Designing a nanobody against a gammaproteobacterial GTP-binding protein

The target is a GTP-binding protein from Gammaproteobacteria, or possibly one domain of it.

Target sequence: MAKIPREYLQKRECLGGLVVLMDIRHPLKDLDQQMIEWAVSADLPVMLLLTKADKLSQSARSKQVKMVREAILPFQGDIQVEAFSAQNKIGIDKLAAKLDSWFAPLFV

Starting nanobody, numbered sequentially along the chain: EVQLVESGGGVVQPGGSLRLSCVASRIVDSIGVNAWYRQTPGNQRDWLATIFSFGYRFYADSVKGRFTVSRDNAKNTVYLQMNSLRPEDTALYYCRDFQNNYWGQGTLVTVSS

Co-folded model of the target and the binder:
Amino acid sequence: MAKIPREYLQKRECLGGLVVLMDIRHPLKDLDQQMIEWAVSADLPVMLLLTKADKLSQSARSKQVKMVREAILPFQGDIQVEAFSAQNKIGIDKLAAKLDSWFAPLFV
Amino acid sequence: EVQLVESGGGVVQPGGSLRLSCVASRIVDSIGVNAWYRQTPGNQRDWLATIFSFGYRFYADSVKGRFTVSRDNAKNTVYLQMNSLRPEDTALYYCRDFQNNYWGQGTLVTVSS
């Protein structure tokens, strides 16, 4: 079964944004970078979730979030970066708020 | 342990050119995001240029058109070609690897007549 092509997702104007998941310990792999570039070029807001944040101390977590924010600045798109762990409820409120902001026009 | 080593700095006249190199001491299996920064005494490091693994390159306005970042993945080397150098380009130049969150030690560029 072929995967849904990247071009198909880009052409769907009903998309409210893109959430990109990457391991907080190994962020910004090649495919992650390409997805971010694609989303910005398609004028989609992007939320980057640095997953498994519970595996790092608070200090290491903050360092990784800052590093990713600095790395993606050249794209200049609407990109938010947050640490995330569903197990420890890290970042859940920020994810929920972002999703609500993307879908608010659809509920009016 | 990954070490980044910058080289190619030196003294050059205004209007001159230099090519900086940044070599990783160990082979990195993942394709990286690399950047160049510079720093003058008493100031924070200023971002200059970033190159992404898929070849896209971005520049700060202060160096756009004069500096070019490039990478040779086979040699684990990132380059900064600096043309039309000005006295205000005098600084310690650093490379950065975002995949491993490492900085180099810096290479000094002095532009003076």

All structures and outcomes described here are computed predictions, and none is an experimental measurement.

Problem: What happens with tryptophan in place of Gln99, in the binder's CDR3 loop?

Solution: Predicted affinity falls sharply. Gln99 hydrogen-bonds to the backbone of target Leu28, whereas the tryptophan candidate cannot be placed on the target with confidence. The rigid indole ring may be too bulky to fit beside this target loop. The starting design remains the parent, the best design so far and the basis for the next mutation.

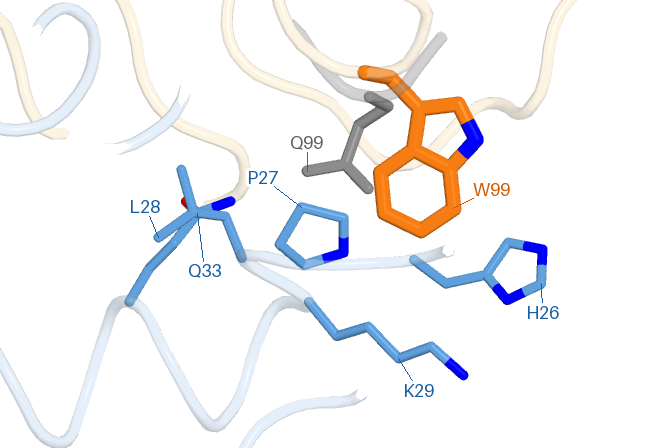
Tryptophan in place of Gln99 near target Pro27, Leu28 and Lys29, with the old side chain gray, the new one orange and target residues blue. In every panel, a dashed line is a polar contact in that particular model; some don't hold up in repeat predictions, and the text doesn't count them.

Problem: How does the binder fare with asparagine in place of Phe98, also in CDR3?

Solution: The modelled interface deteriorates badly. Phe98 lies against Met67, Glu70 and Ala71 on a target helix, and with asparagine no reliable binding arrangement emerges. A small polar amide probably cannot cover the surface that the ring does. The parent keeps Phe98.

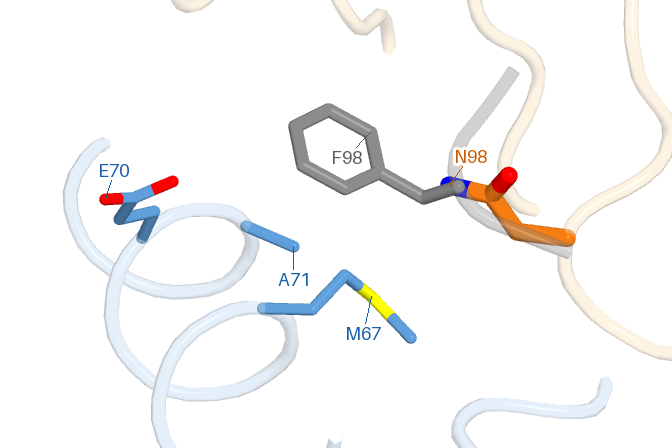
Asparagine in place of Phe98, with target Met67, Glu70 and Ala71.

Problem: What about threonine in place of Phe98?

Solution: This mutation is expected to reduce affinity greatly, and the binder's position again becomes uncertain. Threonine offers a methyl group, but its short, branched side chain likely falls well short of spanning target Met67, Glu70 and Ala71. It is set aside.

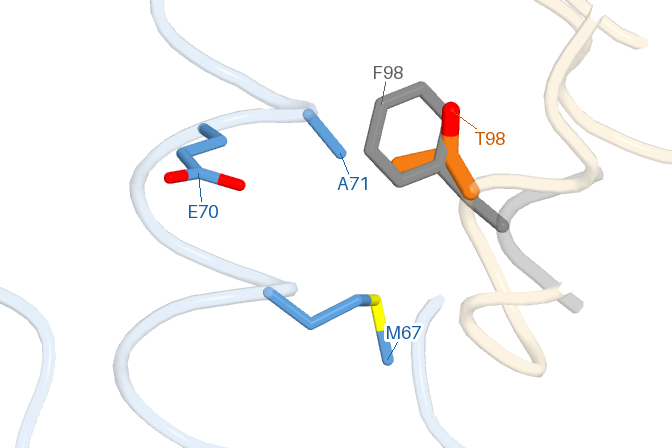
Threonine in place of Phe98, with the candidate laid onto the parent's pose beside target Met67, Glu70 and Ala71.

Problem: What is the effect of leucine in place of Tyr56, in CDR2?

Solution: The modelled interface improves. Tyr56 rests against target Glu37, while leucine only grazes Glu37 and Phe75, and binder Thr50 loses its contact with target Pro74. These thinner contacts do not explain the gain, though they suggest that an aromatic ring is unnecessary here. The Leu56 candidate becomes the parent.

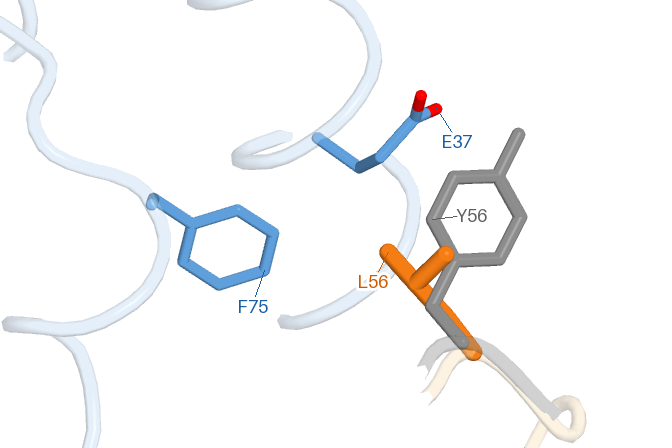
Leucine in place of Tyr56, with target Glu37 and Phe75.

Problem: What follows from leucine in place of Phe98?

Solution: The change is predicted to weaken binding severely. The ring's packing against target Met67, Glu70 and Ala71 gives way to a complex with no dependable geometry. Since leucine is also nonpolar, hydrophobicity alone seems insufficient, and the breadth and flatness of phenylalanine probably matter. The parent is unchanged.

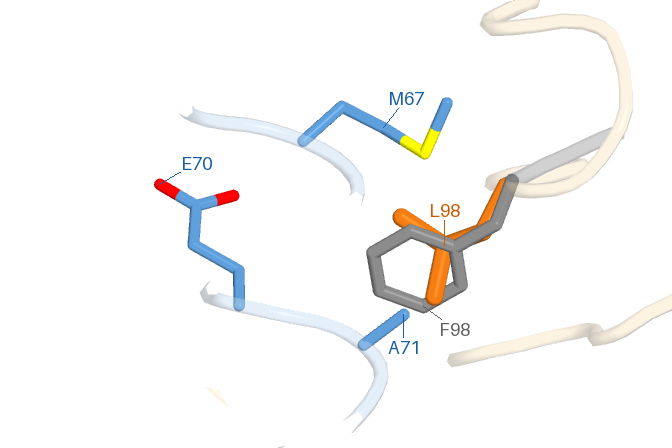
Leucine in place of Phe98, with target Met67, Glu70 and Ala71.

Problem: How does arginine in place of Leu56 compare with the parent?

Solution: Predicted affinity rises. Where leucine makes only glancing contact, arginine lies along target Glu37 and forms a salt bridge with it, and binder Thr50 regains its contact with target Pro74. A long side chain ending in a positive charge is a natural partner for glutamate, which plausibly accounts for the gain. Arg56 is carried forward.

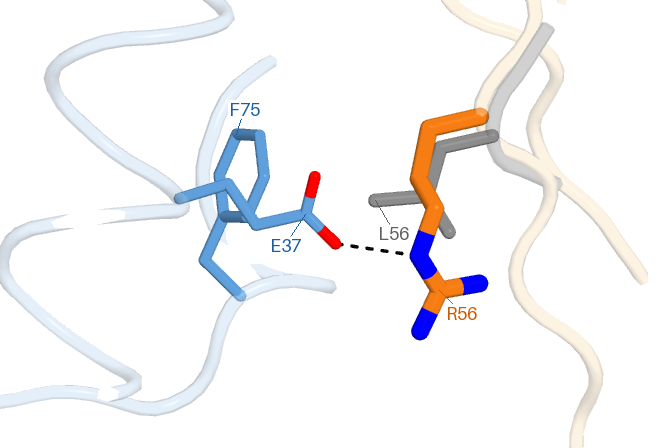
Arginine in place of Leu56, with target Glu37 and Phe75.

Problem: What comes of tyrosine in place of the binder's Ser30, in CDR1?

Solution: Predicted affinity holds roughly steady. Neither serine nor tyrosine makes a persistent contact with the target, so the added ring appears to have nothing to engage. The parent retains serine.

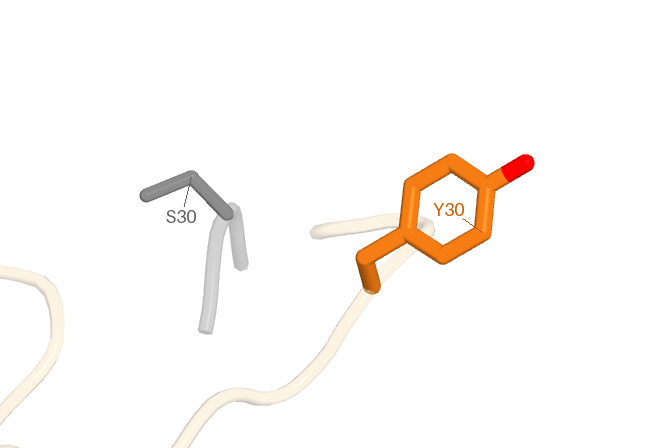
Tyrosine in place of Ser30, with the parent laid onto the candidate's pose and no target residue close enough to be drawn.

Problem: What does proline in place of Ser53, in CDR2, do?

Solution: It is expected to reduce affinity drastically. The Ser53 side chain hydrogen-bonds to target Asp30 and Gln33, and its backbone also bonds to Gln33. Proline has neither a hydroxyl nor a backbone NH, and it restricts the loop's shape. Any of these could explain why the candidate finds no convincing placement. Ser53 stays.

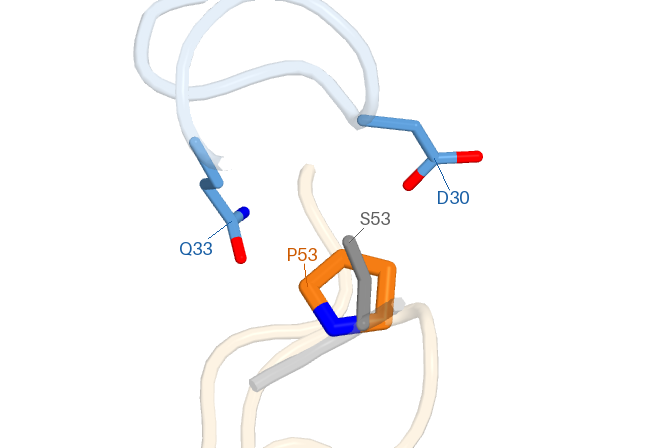
Proline in place of Ser53, with target Asp30 and Gln33.

Problem: What is the result of lysine in place of Phe98?

Solution: Predicted affinity drops steeply. Lysine could in principle pair with target Glu70, but no trustworthy complex results, and binder Arg96 already forms a salt bridge with that glutamate in the starting design. Like the other replacements, lysine lacks the flat ring that seems to suit target Met67 and Ala71. The mutation is discarded.

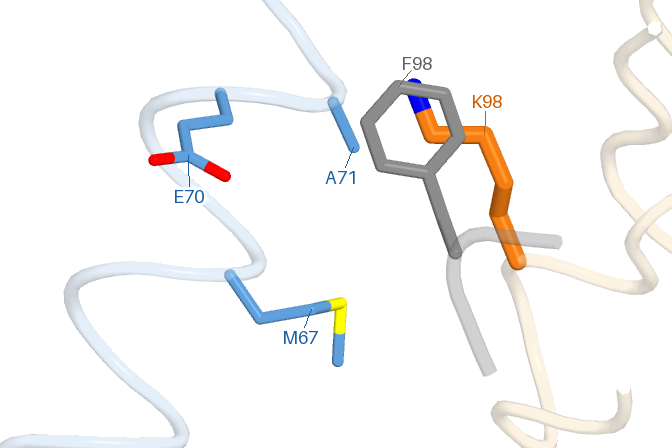
Lysine in place of Phe98, with target Met67, Glu70 and Ala71.

Problem: How does the design respond to histidine in place of the binder's Val33, in CDR1?

Solution: The modelled interface deteriorates greatly. Valine only brushes target Gln33 and Ala71, yet with histidine the binder has no well-defined position on the target. A lightly touching residue can still occupy a confined space, and the imidazole may be too large or too polar for this one. Valine remains.

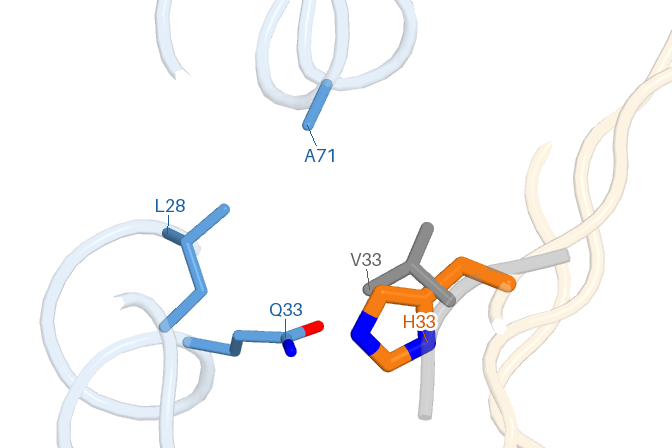
Histidine in place of binder Val33, with target Leu28, Gln33 and Ala71.

Problem: Where does threonine in place of Arg56 lead?

Solution: This mutation is predicted to weaken binding. Threonine still touches target Glu37 and hydrogen-bonds to it, but the salt bridge is gone, as is the contact between binder Thr50 and target Pro74. A neutral hydroxyl appears to be a poorer partner for this glutamate than arginine's charged tip. The parent keeps Arg56.

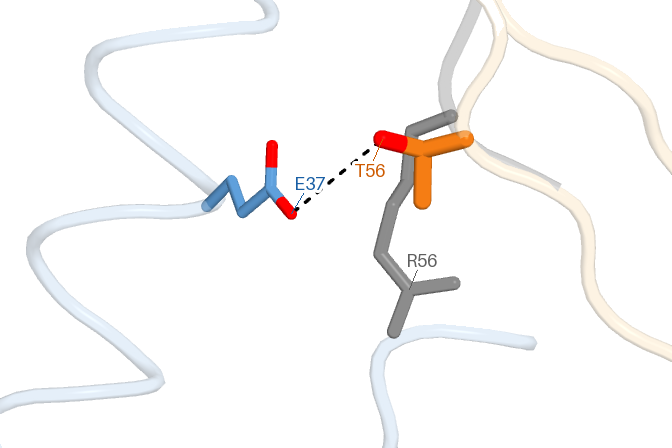
Threonine in place of Arg56, with target Glu37.

Problem: What happens with glutamine in place of the binder's Val33?

Solution: Predicted affinity falls a long way. Valine's light contacts with target Gln33 and Ala71 are replaced by an unresolved binding arrangement. Glutamine is flexible, unlike the histidine ring, but both are longer and more polar than valine, suggesting a preference for a compact nonpolar residue. The candidate is dropped.

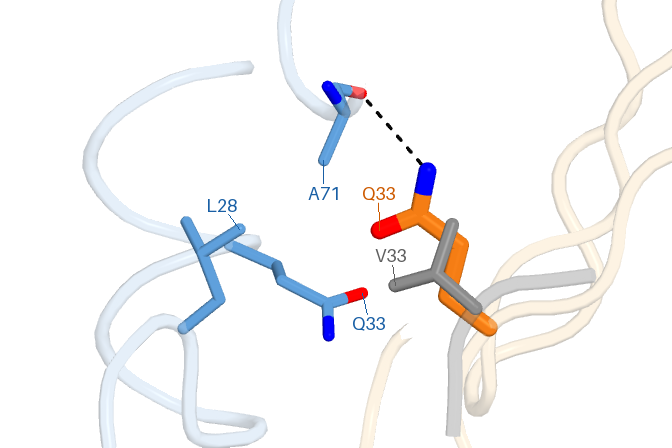
Glutamine in place of binder Val33, with target Leu28, Gln33 and Ala71.

Problem: What is the outcome of aspartate in place of Ile31, in CDR1?

Solution: The mutation is expected to enhance affinity. Isoleucine packs against target Leu28, whereas aspartate lies against target Lys29 and Asp30 and hydrogen-bonds to the Asp30 backbone. The bond from this position's own backbone to target Gln33 persists, and binder Gln99 recovers its bond to the target Leu28 backbone, which had lapsed in the parent.

A short carboxylate is well suited to accepting a hydrogen bond from an exposed backbone NH, and this may outweigh the lost nonpolar contact. No salt bridge with target Lys29 appears. The Asp31 candidate is the new parent.

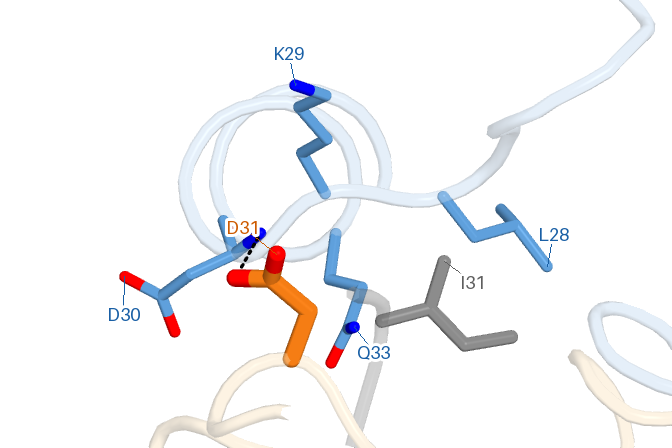
Aspartate in place of Ile31, with the parent laid onto the candidate's pose near target Leu28, Lys29, Asp30 and Gln33.

Problem: How does isoleucine in place of the binder's Val33 perform?

Solution: The modelled interface is about as good as before. Valine packs against target Gln33 in this parent, and isoleucine keeps that contact while also reaching target Leu28. Its branched, nonpolar shape resembles valine's, which may be why it is tolerated where histidine and glutamine are not. The added contact brings no clear benefit, so Val33 stays.

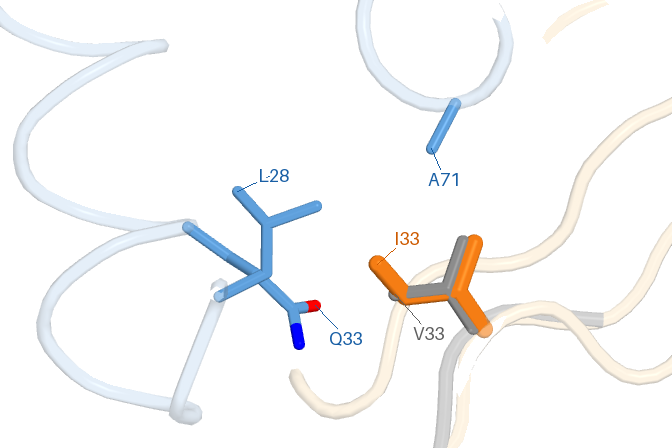
Isoleucine in place of binder Val33, with target Leu28, Gln33 and Ala71.

Problem: What is the consequence of tryptophan in place of Phe52, in CDR2?

Solution: The change is predicted to weaken binding substantially. Phe52 sits against target Gln33 and Phe75, and tryptophan keeps these contacts while extending to target Ile36 and Ile72. However, the backbone of binder Phe54 loses its hydrogen bond to target Asp30, and binder Asp31 comes close to that same negatively charged residue. The larger ring seems to shift the neighboring loops, at a cost that its extra packing cannot repay. Phe52 is retained.

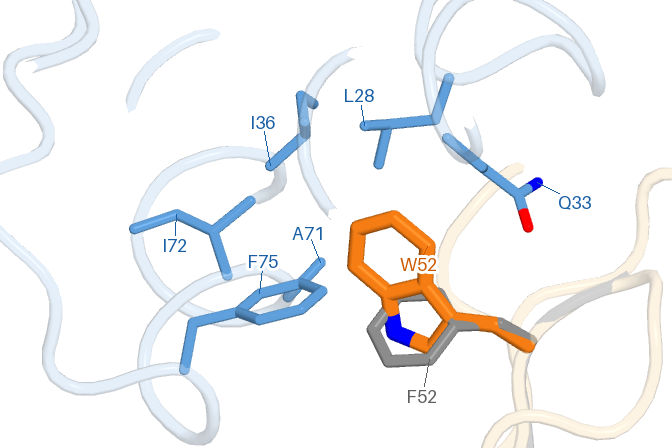
Tryptophan in place of Phe52, with target Gln33, Ile36, Ile72 and Phe75.

Problem: What about leucine in place of Gln99?

Solution: Predicted affinity is essentially unchanged. The hydrogen bond to the target Leu28 backbone is exchanged for nonpolar contact with target Leu28 and Met67, apparently an even trade. That bond therefore looks replaceable, and the earlier result with tryptophan more likely reflects its bulk. The parent keeps glutamine.

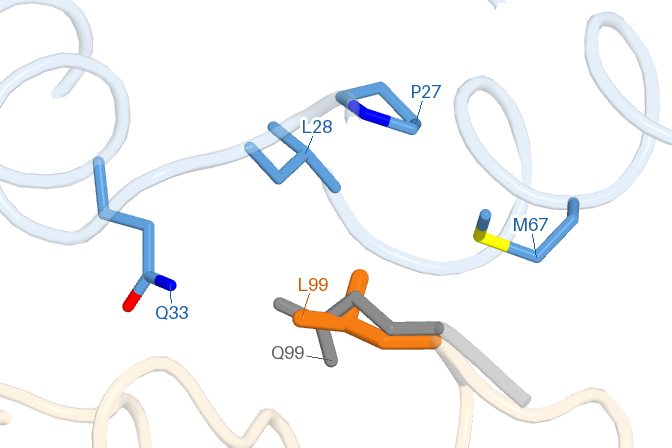
Leucine in place of Gln99, with target Pro27, Leu28, Gln33 and Met67.

Problem: How does the binder fare with leucine in place of Phe54, in CDR2?

Solution: The modelled interface deteriorates. Phe54 spreads across target Gln33, Gln34 and Glu37, and its backbone hydrogen-bonds to target Asp30. Leucine keeps only the contact with Gln34. The broad ring probably both covers this helix face and helps hold the backbone in position. The parent stands.

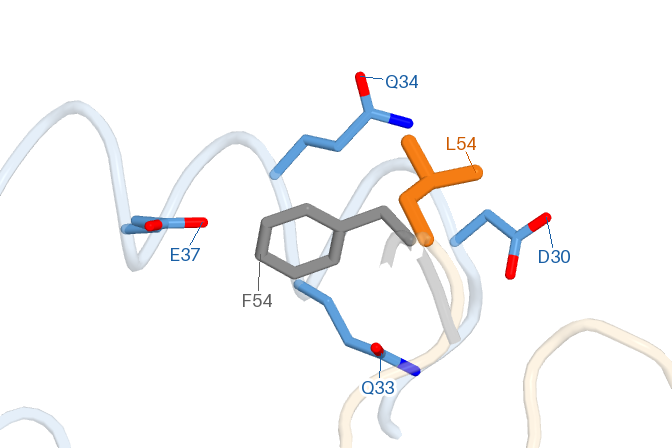
Leucine in place of Phe54, with target Asp30, Gln33, Gln34 and Glu37.

The best design overall carries arginine in place of Tyr56, reached by way of leucine, and aspartate in place of Ile31. It is predicted to bind far better than the starting nanobody, and its interface is modelled with confidence.

Final sequence: EVQLVESGGGVVQPGGSLRLSCVASRIVDSDGVNAWYRQTPGNQRDWLATIFSFGRRFYADSVKGRFTVSRDNAKNTVYLQMNSLRPEDTALYYCRDFQNNYWGQGTLVTVSS

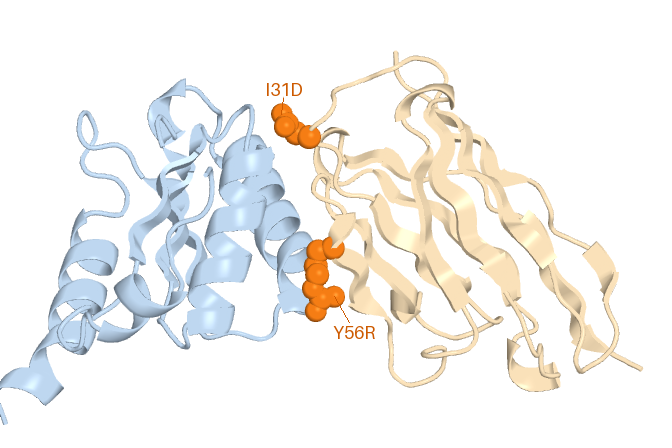
The whole final complex, with the target pale blue, the binder pale orange and the side chains that differ from the start shown as orange spheres.

Against this target, the predictions favor phenylalanine at three binder positions: 98 over target Met67, Glu70 and Ala71, 54 across target Gln33, Gln34 and Glu37, and 52 against target Gln33 and Phe75. Around these rings they favor well-placed polar partners: Ser53 for target Asp30 and Gln33, Asp31 for the target Asp30 backbone, and positively charged Arg56 for target Glu37.

Other binder contacts in the final model are untested by mutation. Trp47 and Phe58 rest on target Pro74, with Phe58 also touching Phe75, while Arg96 forms a salt bridge with target Glu70 and Asn101 hydrogen-bonds to target Gln64.

The models allow some latitude in the binder, with valine or isoleucine at 33, glutamine or leucine at 99, and serine or tyrosine at 30. They disfavor nonaromatic replacements at 98, leucine at 54, proline at 53, larger polar residues at 33, tryptophan at 52 or 99, and trading Arg56 for threonine. Extra contact alone is not enough to raise predicted affinity, especially when it disturbs the hydrogen bonds and charges around target Asp30.